The target is an anti-sigma factor antagonist from bacteria.

Target sequence: MKKEPAPSNTRPRENRSNVVPLKGEIDLHVSPTVTAALNDVIDKKPERLVVDLSDVSYIDSAGLATLIQAMQKVEGYGGKFMLAGLQETVRSIFEISRLDQVFQIFPDADAALAG

Starting binder sequence: SEEELREMRRLIREAREEFESLKNSGELNEERAMKILYKLLEVAEMLFEVMRRGEDDPEEVEEIREQLQDVLDKVVKPIPKLFEEEMERRRNNN

All structures and binding outcomes described here are computed predictions, not measurements.

Round 1 takes the starting binder as the reference and mutates alanine 44 to isoleucine and aspartate 73 to threonine. Ala44, on binder helix 2, rests against target Ser97, while Asp73, on helix 3, forms a salt bridge with target Arg98. The variant is predicted to bind far worse. Ile44 reaches target Leu64 as well as Ser97, but Thr73 makes no lasting contact and the binder shifts. Either the lost charge pair or crowding by the branched isoleucine could be responsible.

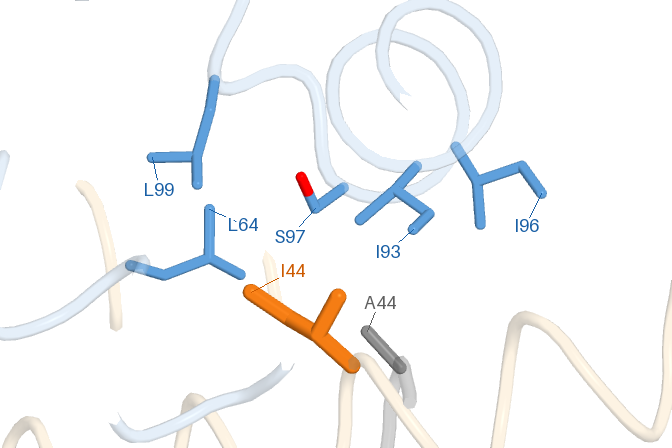
Alanine 44 to isoleucine, with the old side chain in gray, the new one in orange, and target residues including Leu64 and Ser97 in blue. Dashes in these pictures mark polar contacts in a single prediction; the text goes by what most predictions agree on, which may be fewer bonds.

Round 2 changes glutamate 49 to phenylalanine and aspartate 73 to glutamine. In the reference, Glu49 on helix 2 hydrogen bonds to target Tyr58, and Asp73 pairs with target Arg98. Together the mutations are predicted to diminish binding sharply. Phe49 still lies against Tyr58 and Gln73 against Arg98, but the hydrogen bond and salt bridge these positions made are gone. Packing alone seems a poor substitute for them.

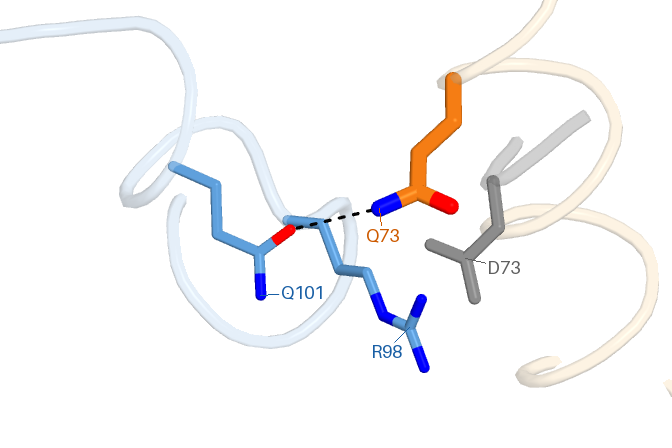
Aspartate 73 to glutamine, beside target Arg98 and Gln101.

Round 3 combines glutamate 42 to glycine with glutamine 69 to glutamate. Binder Glu42 only grazes target Ser61, whereas binder Gln69, on helix 3, hydrogen bonds to the backbone of target Glu95 and Ile96 and leans on Arg98. This design is predicted to bind much worse. Glu69 gains a salt bridge to Arg98 but cannot donate hydrogen bonds to backbone carbonyls as an amide can. Glycine may also loosen helix 2.

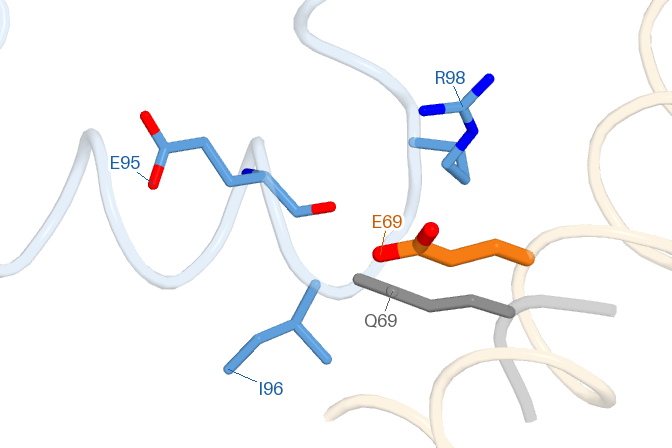
Glutamine 69 to glutamate, with target Glu95, Ile96 and Arg98.

In round 4, the mutations are aspartate 73 to tyrosine and phenylalanine 83 to histidine. Asp73 is the partner of target Arg98, and Phe83, farther along helix 3, covers target Gln72 and Gly76. Predicted binding is far worse. The binder cannot be placed reliably, so its new contacts are unknown. Removing a charge pair and a hydrophobic contact together plausibly leaves helix 3 poorly anchored.

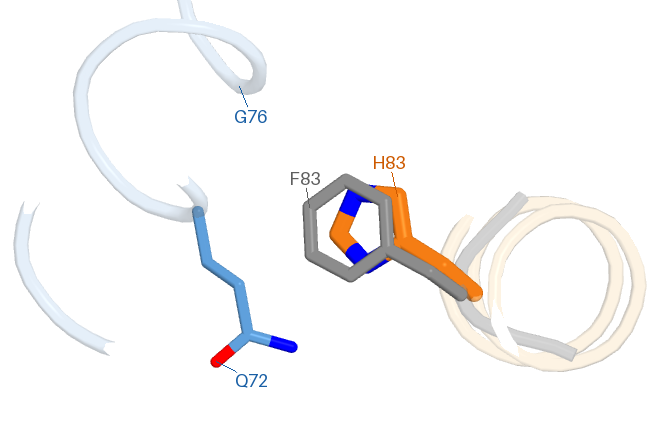
Phenylalanine 83 to histidine, overlaid on the reference pose near target Gln72 and Gly76.

Round 5 tries tyrosine 38 to phenylalanine and leucine 41 to valine, both on helix 2. Tyr38 sits on target Ala65 and hydrogen bonds to target Gln69, while Leu41 contacts target Ser61, Leu64 and Leu99. The pair is predicted to diminish binding greatly. Phe38 keeps Ala65 and adds target Ile68 but has no hydroxyl for the hydrogen bond, and the shorter Val41 no longer reaches Leu99. Both trims may matter, conservative as they look.

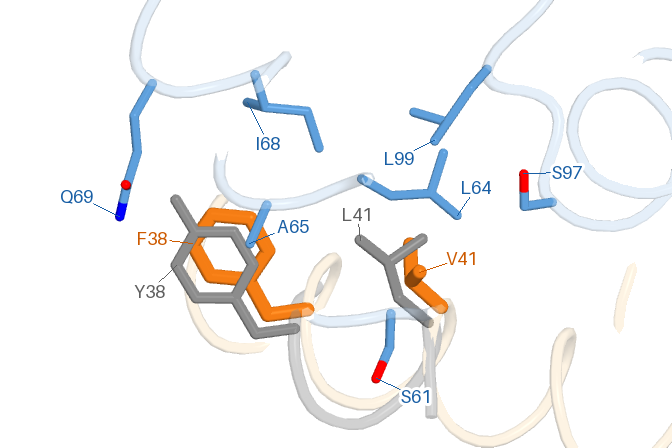
Leucine 41 to valine and tyrosine 38 to phenylalanine, facing target Leu64, Ala65, Ile68, Gln69 and Leu99.

Round 6 mutates glutamate 45 to aspartate and phenylalanine 48 to histidine, again on helix 2. Glu45 hydrogen bonds to the side chain and backbone of target Ser61, close to the like-charged target Asp60. Phe48 nestles among target Tyr58, Thr89, Ser92, Ile93 and Ile96. The result is predicted to bind far worse. The binder moves, leaving His48 against target Pro32 and Asp45 just brushing it. Aspartate is probably too short for the Ser61 bonds, and histidine may be too polar for the largely hydrophobic pocket.

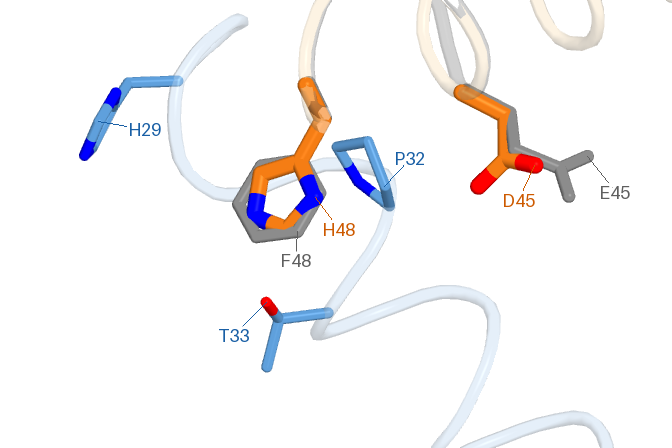
Phenylalanine 48 to histidine and glutamate 45 to aspartate, with the reference overlaid on the variant's pose near target His29, Pro32 and Thr33.

Round 7 introduces glutamate 49 to isoleucine and glutamine 69 to isoleucine. Both original side chains make hydrogen bonds, the first to target Tyr58 and the second to the backbone of target Glu95 and Ile96. Binding is predicted to diminish steeply. Ile49 hardly meets Tyr58, and Ile69 keeps only the packing against target Arg98. The likely cost is that isoleucine's side chain can replace none of those bonds.

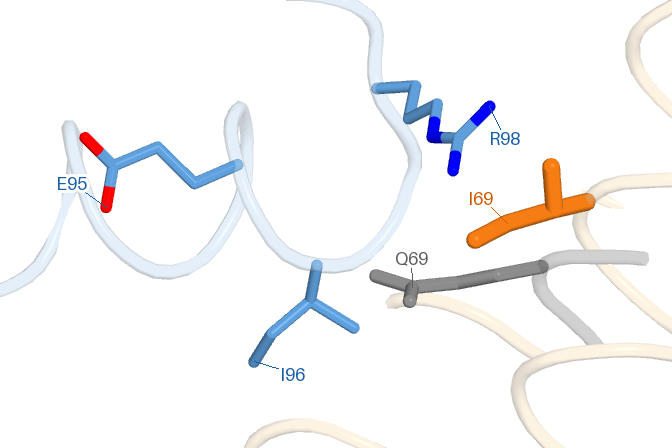
Glutamine 69 to isoleucine, next to target Glu95, Ile96 and Arg98.

Round 8 pairs phenylalanine 48 to tyrosine with leucine 72 to glutamine. Phe48 fills the pocket between target Tyr58 and Ile96, and Leu72, on helix 3, lies over target Ser97 and Arg98. The variant is predicted to bind worse. Tyr48 keeps the same neighbors and Gln72 hydrogen bonds to the Ser97 backbone, but the pose shifts and binder Gln69 loses its bond to Ile96. Added polarity at either packed position may disturb the fit.

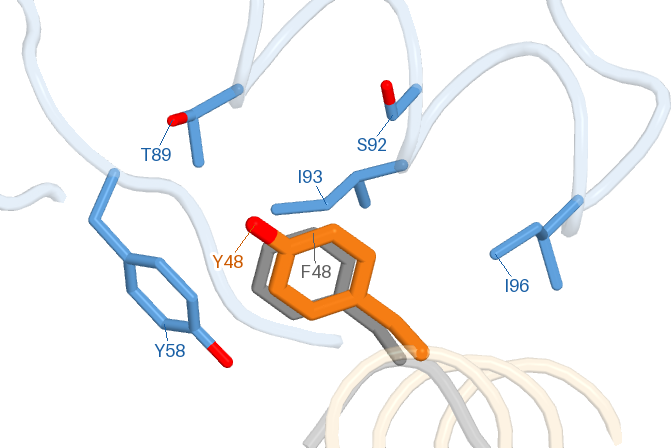
Phenylalanine 48 to tyrosine, among target Tyr58, Thr89, Ser92, Ile93 and Ile96.

Round 9 changes methionine 34 to glutamine and tyrosine 38 to glycine. Met34, on helix 2, touches target Gln72, and Tyr38 engages target Ala65 and Gln69. This combination is predicted to bind much worse, and no dependable model of the complex emerges. Glycine removes both the ring and its hydroxyl and tends to weaken helices, a plausible cause, although its effect cannot be separated from that of Gln34.

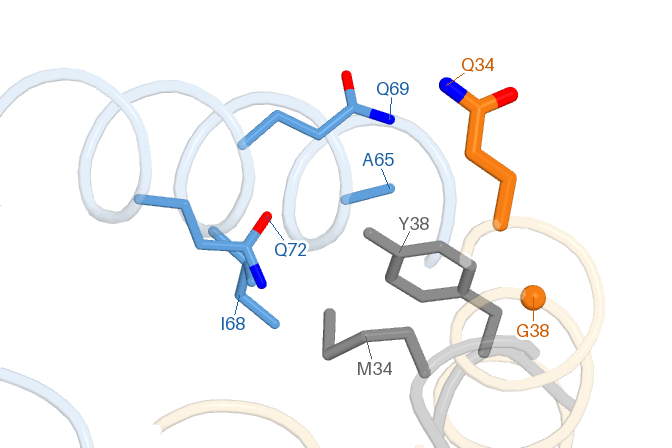
Tyrosine 38 to glycine and methionine 34 to glutamine, with target Ala65, Ile68, Gln69 and Gln72.

Round 10 tests tyrosine 38 to glutamine with glutamine 69 to glutamate. Binder Tyr38 bonds to target Gln69, and the binder's own Gln69 bonds to the target backbone at Glu95 and Ile96. The mutations are predicted to diminish binding severely. The binder's placement is too uncertain to assign contacts. Glu69 also appears in round 3, which fits a need for the amide, but neither round tests it alone.

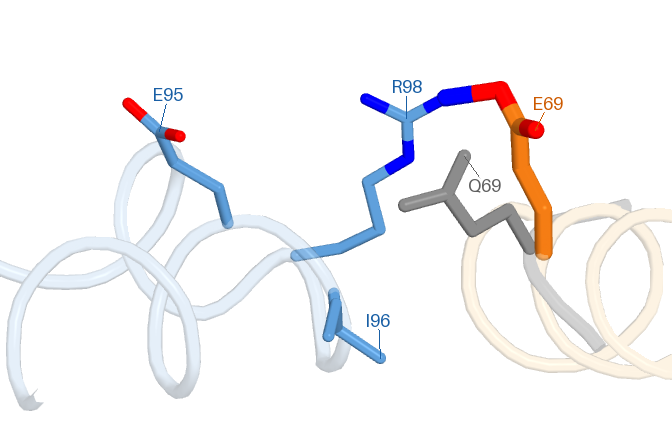
Glutamine 69 to glutamate, shown by target Glu95, Ile96 and Arg98.

In round 11, the changes are phenylalanine 48 to tryptophan and phenylalanine 83 to methionine. Phe48 occupies the pocket beside target Tyr58, and Phe83 rests on target Gln72 and Gly76. The design is predicted to bind far worse. Trp48 retains only target Tyr58 and Ile93, while Met83 moves over to target Met71 and Glu75. Binder Met51 also loses target Ile96, suggesting that the larger ring does not seat as phenylalanine does.

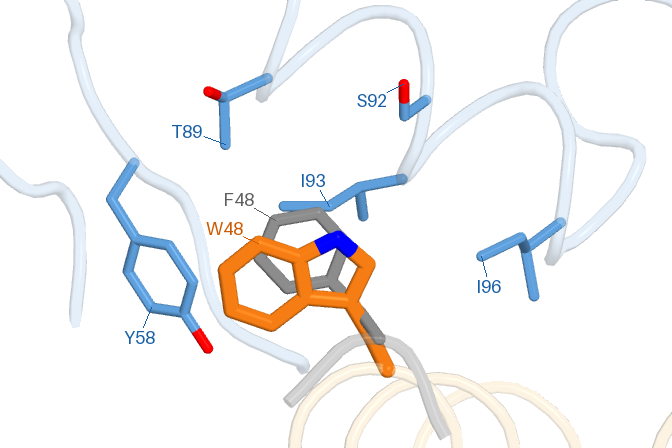
Phenylalanine 48 to tryptophan, with target Tyr58, Thr89, Ser92, Ile93 and Ile96.

Round 12 mutates alanine 44 to leucine and glutamate 45 to glutamine. Ala44 abuts target Ser97, and Glu45 bonds to target Ser61 beside Asp60. Predicted binding is much worse. Leu44 touches target Ile96 and Ser97, while Gln45 stays against Asp60 without the Ser61 bonds. Any relief of charge repulsion appears outweighed by those lost bonds, by extra bulk at position 44, or by both.

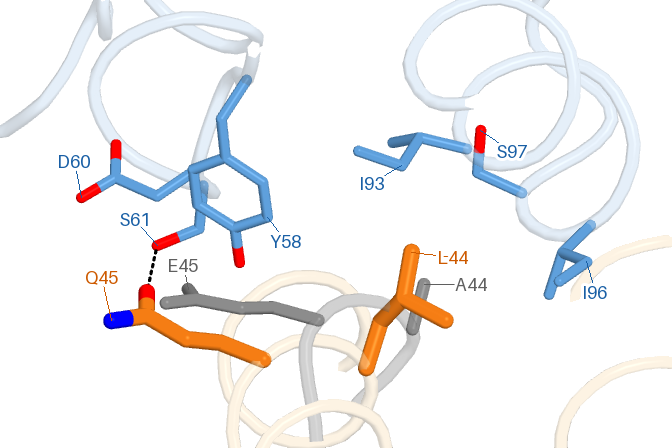
Glutamate 45 to glutamine and alanine 44 to leucine, near target Asp60, Ser61, Ile96 and Ser97.

Round 13 combines glutamate 49 to histidine with glutamine 67 to glutamate. Glu49 hydrogen bonds to target Tyr58, whereas Gln67, on helix 3, has no consistent target contact. The variant is predicted to bind better and replaces the starting binder as the reference, carrying both mutations forward. His49 both hydrogen bonds to Tyr58 and packs against it, a combination that neither phenylalanine nor isoleucine offers. That is the likelier source of the gain, though Glu67, still off the interface, could contribute indirectly.

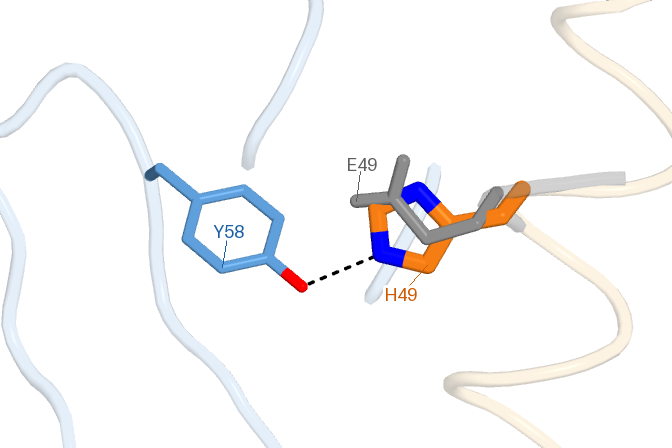
Glutamate 49 to histidine, beside target Tyr58.

Round 14 tries glutamate 42 to arginine and glutamine 69 to tyrosine. Glu42 skims target Ser61, and binder Gln69 holds the backbone of target Glu95 and Ile96. These mutations are predicted to diminish binding greatly. Arg42 remains peripheral, while Tyr69 lies against target Ile96 and Arg98 without the backbone bonds, and the pose shifts. A bulky ring seems unable to stand in for the amide.

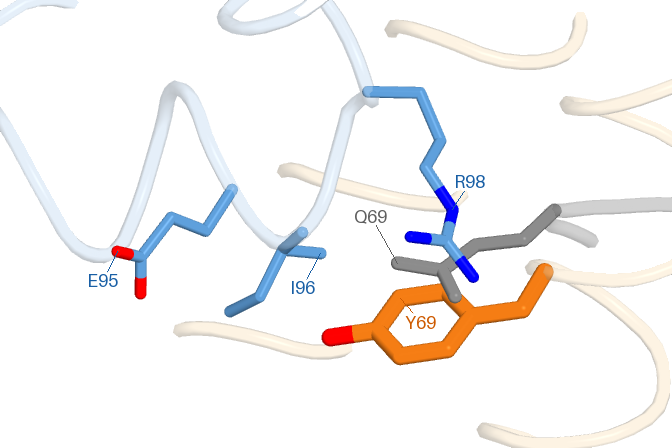
Glutamine 69 to tyrosine, alongside target Glu95, Ile96 and Arg98.

Round 15 changes methionine 34 to threonine and phenylalanine 83 to serine. In the current reference, both original residues press against target Gln72. The result is predicted to bind far worse. Thr34 finds a hydrogen bond to target Gln69, but Ser83 makes no stable contact. Two small polar side chains probably leave too little packing around Gln72.

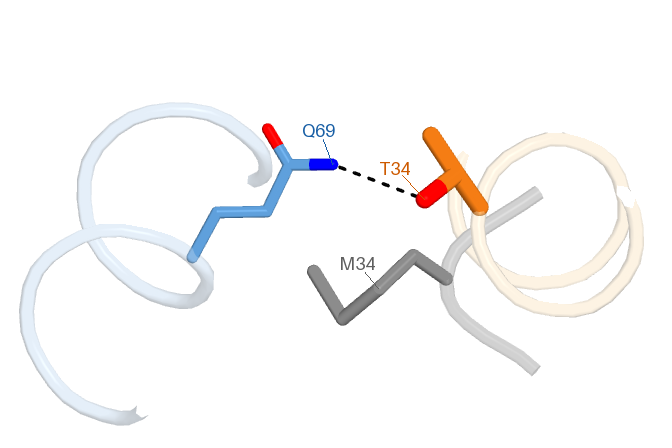
Methionine 34 to threonine, with the reference overlaid on the variant's pose near target Gln69.

Round 16 mutates glutamate 30 to phenylalanine and arginine 65 to lysine. In the reference, Glu30, early in helix 2, only brushes target Gln72, and Arg65, on helix 3, has no regular partner on the target. The pair is predicted to boost binding, and both mutations join the reference. Phe30 packs against Gln72, while Lys65 makes no lasting contact. The ring probably helps by covering more of this patch, although the two changes are not tested separately.

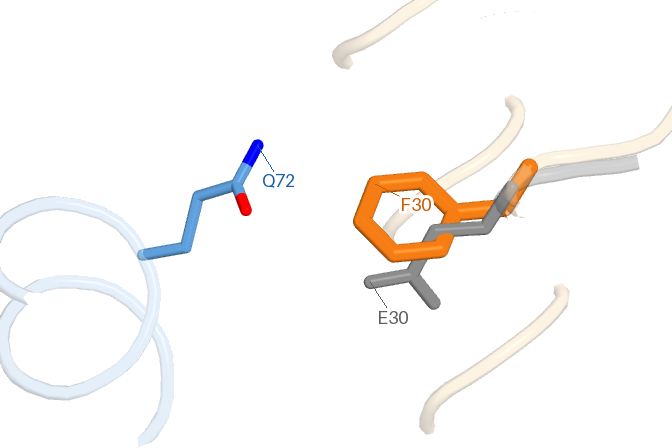
Glutamate 30 to phenylalanine, next to target Gln72.

Round 17 introduces phenylalanine 48 to isoleucine and histidine 49 to isoleucine. Phe48 contacts target Tyr58, Thr89, Ile93 and Ile96, and His49 bonds to and rests on Tyr58. The variant is predicted to bind much worse. Ile48 reaches only Ile93 and Ile96, and Ile49 has no persistent contact. Both positions thus let go of Tyr58, which likely explains the drop.

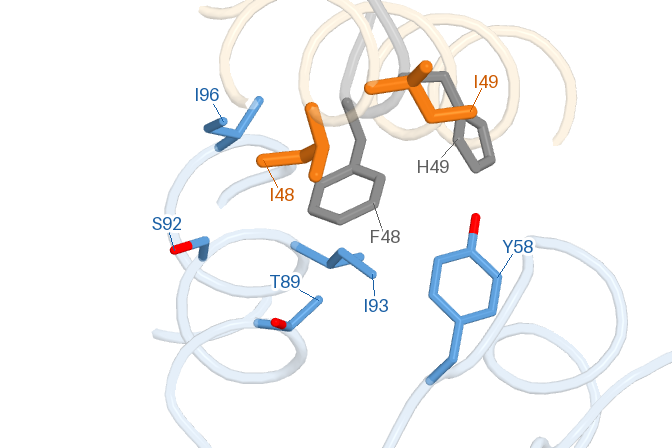
Phenylalanine 48 to isoleucine and histidine 49 to isoleucine, with target Tyr58, Thr89, Ile93 and Ile96.

The best design overall is the reference from round 16, which is predicted to bind far better than the starting binder, with a confidently modelled interface. It carries glutamate 30 to phenylalanine, glutamate 49 to histidine, arginine 65 to lysine and glutamine 67 to glutamate.

Final binder sequence: SEEELREMRRLIREAREEFESLKNSGELNFERAMKILYKLLEVAEMLFHVMRRGEDDPEEVEEIKEELQDVLDKVVKPIPKLFEEEMERRRNNN

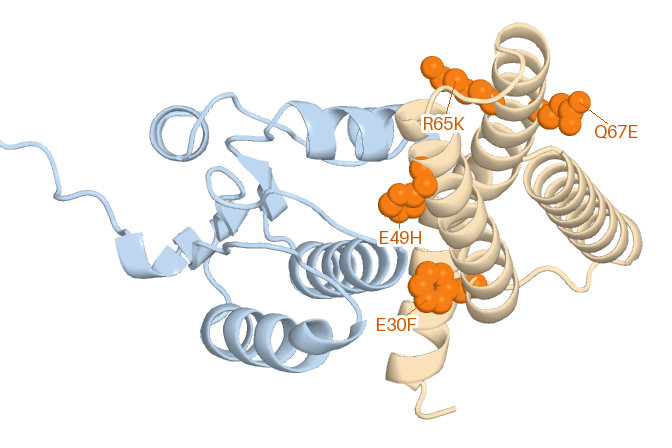
The whole final complex, with the target in pale blue, the binder in pale orange and side chains that differ from the start as orange spheres.

The predictions favor a binder that combines close packing with well-placed polar groups, although every mutation comes in a pair, so single-position preferences are inferences. On helix 2, they favor phenylalanine at 48 for the pocket formed by target Tyr58, Thr89, Ile93 and Ile96, and histidine at 49 to pack and bond with Tyr58. Binder Glu45 supplies hydrogen bonds to target Ser61, Leu41 reaches target Leu64 and Leu99, Tyr38 bonds to target Gln69, and a small Ala44 fits against target Ser97. In the final model, binder Leu47 and Met51 also cover target Ile96 and binder Arg52 pairs with target Glu88, though no round varies them.

On helix 3, the predictions favor glutamine at 69 for the backbone of target Glu95 and Ile96, with leucine at 72 and aspartate at 73 engaging target Arg98. Phenylalanines at binder positions 30 and 83 suit the patch around target Gln72. Changes to avoid are extra bulk at 44, shorter side chains at 41 or 45, a larger, more polar or nonaromatic residue at 48, loss of the charge at 73, and giving up the hydrogen bonds at 38, 45, 49 or 69 for packing alone.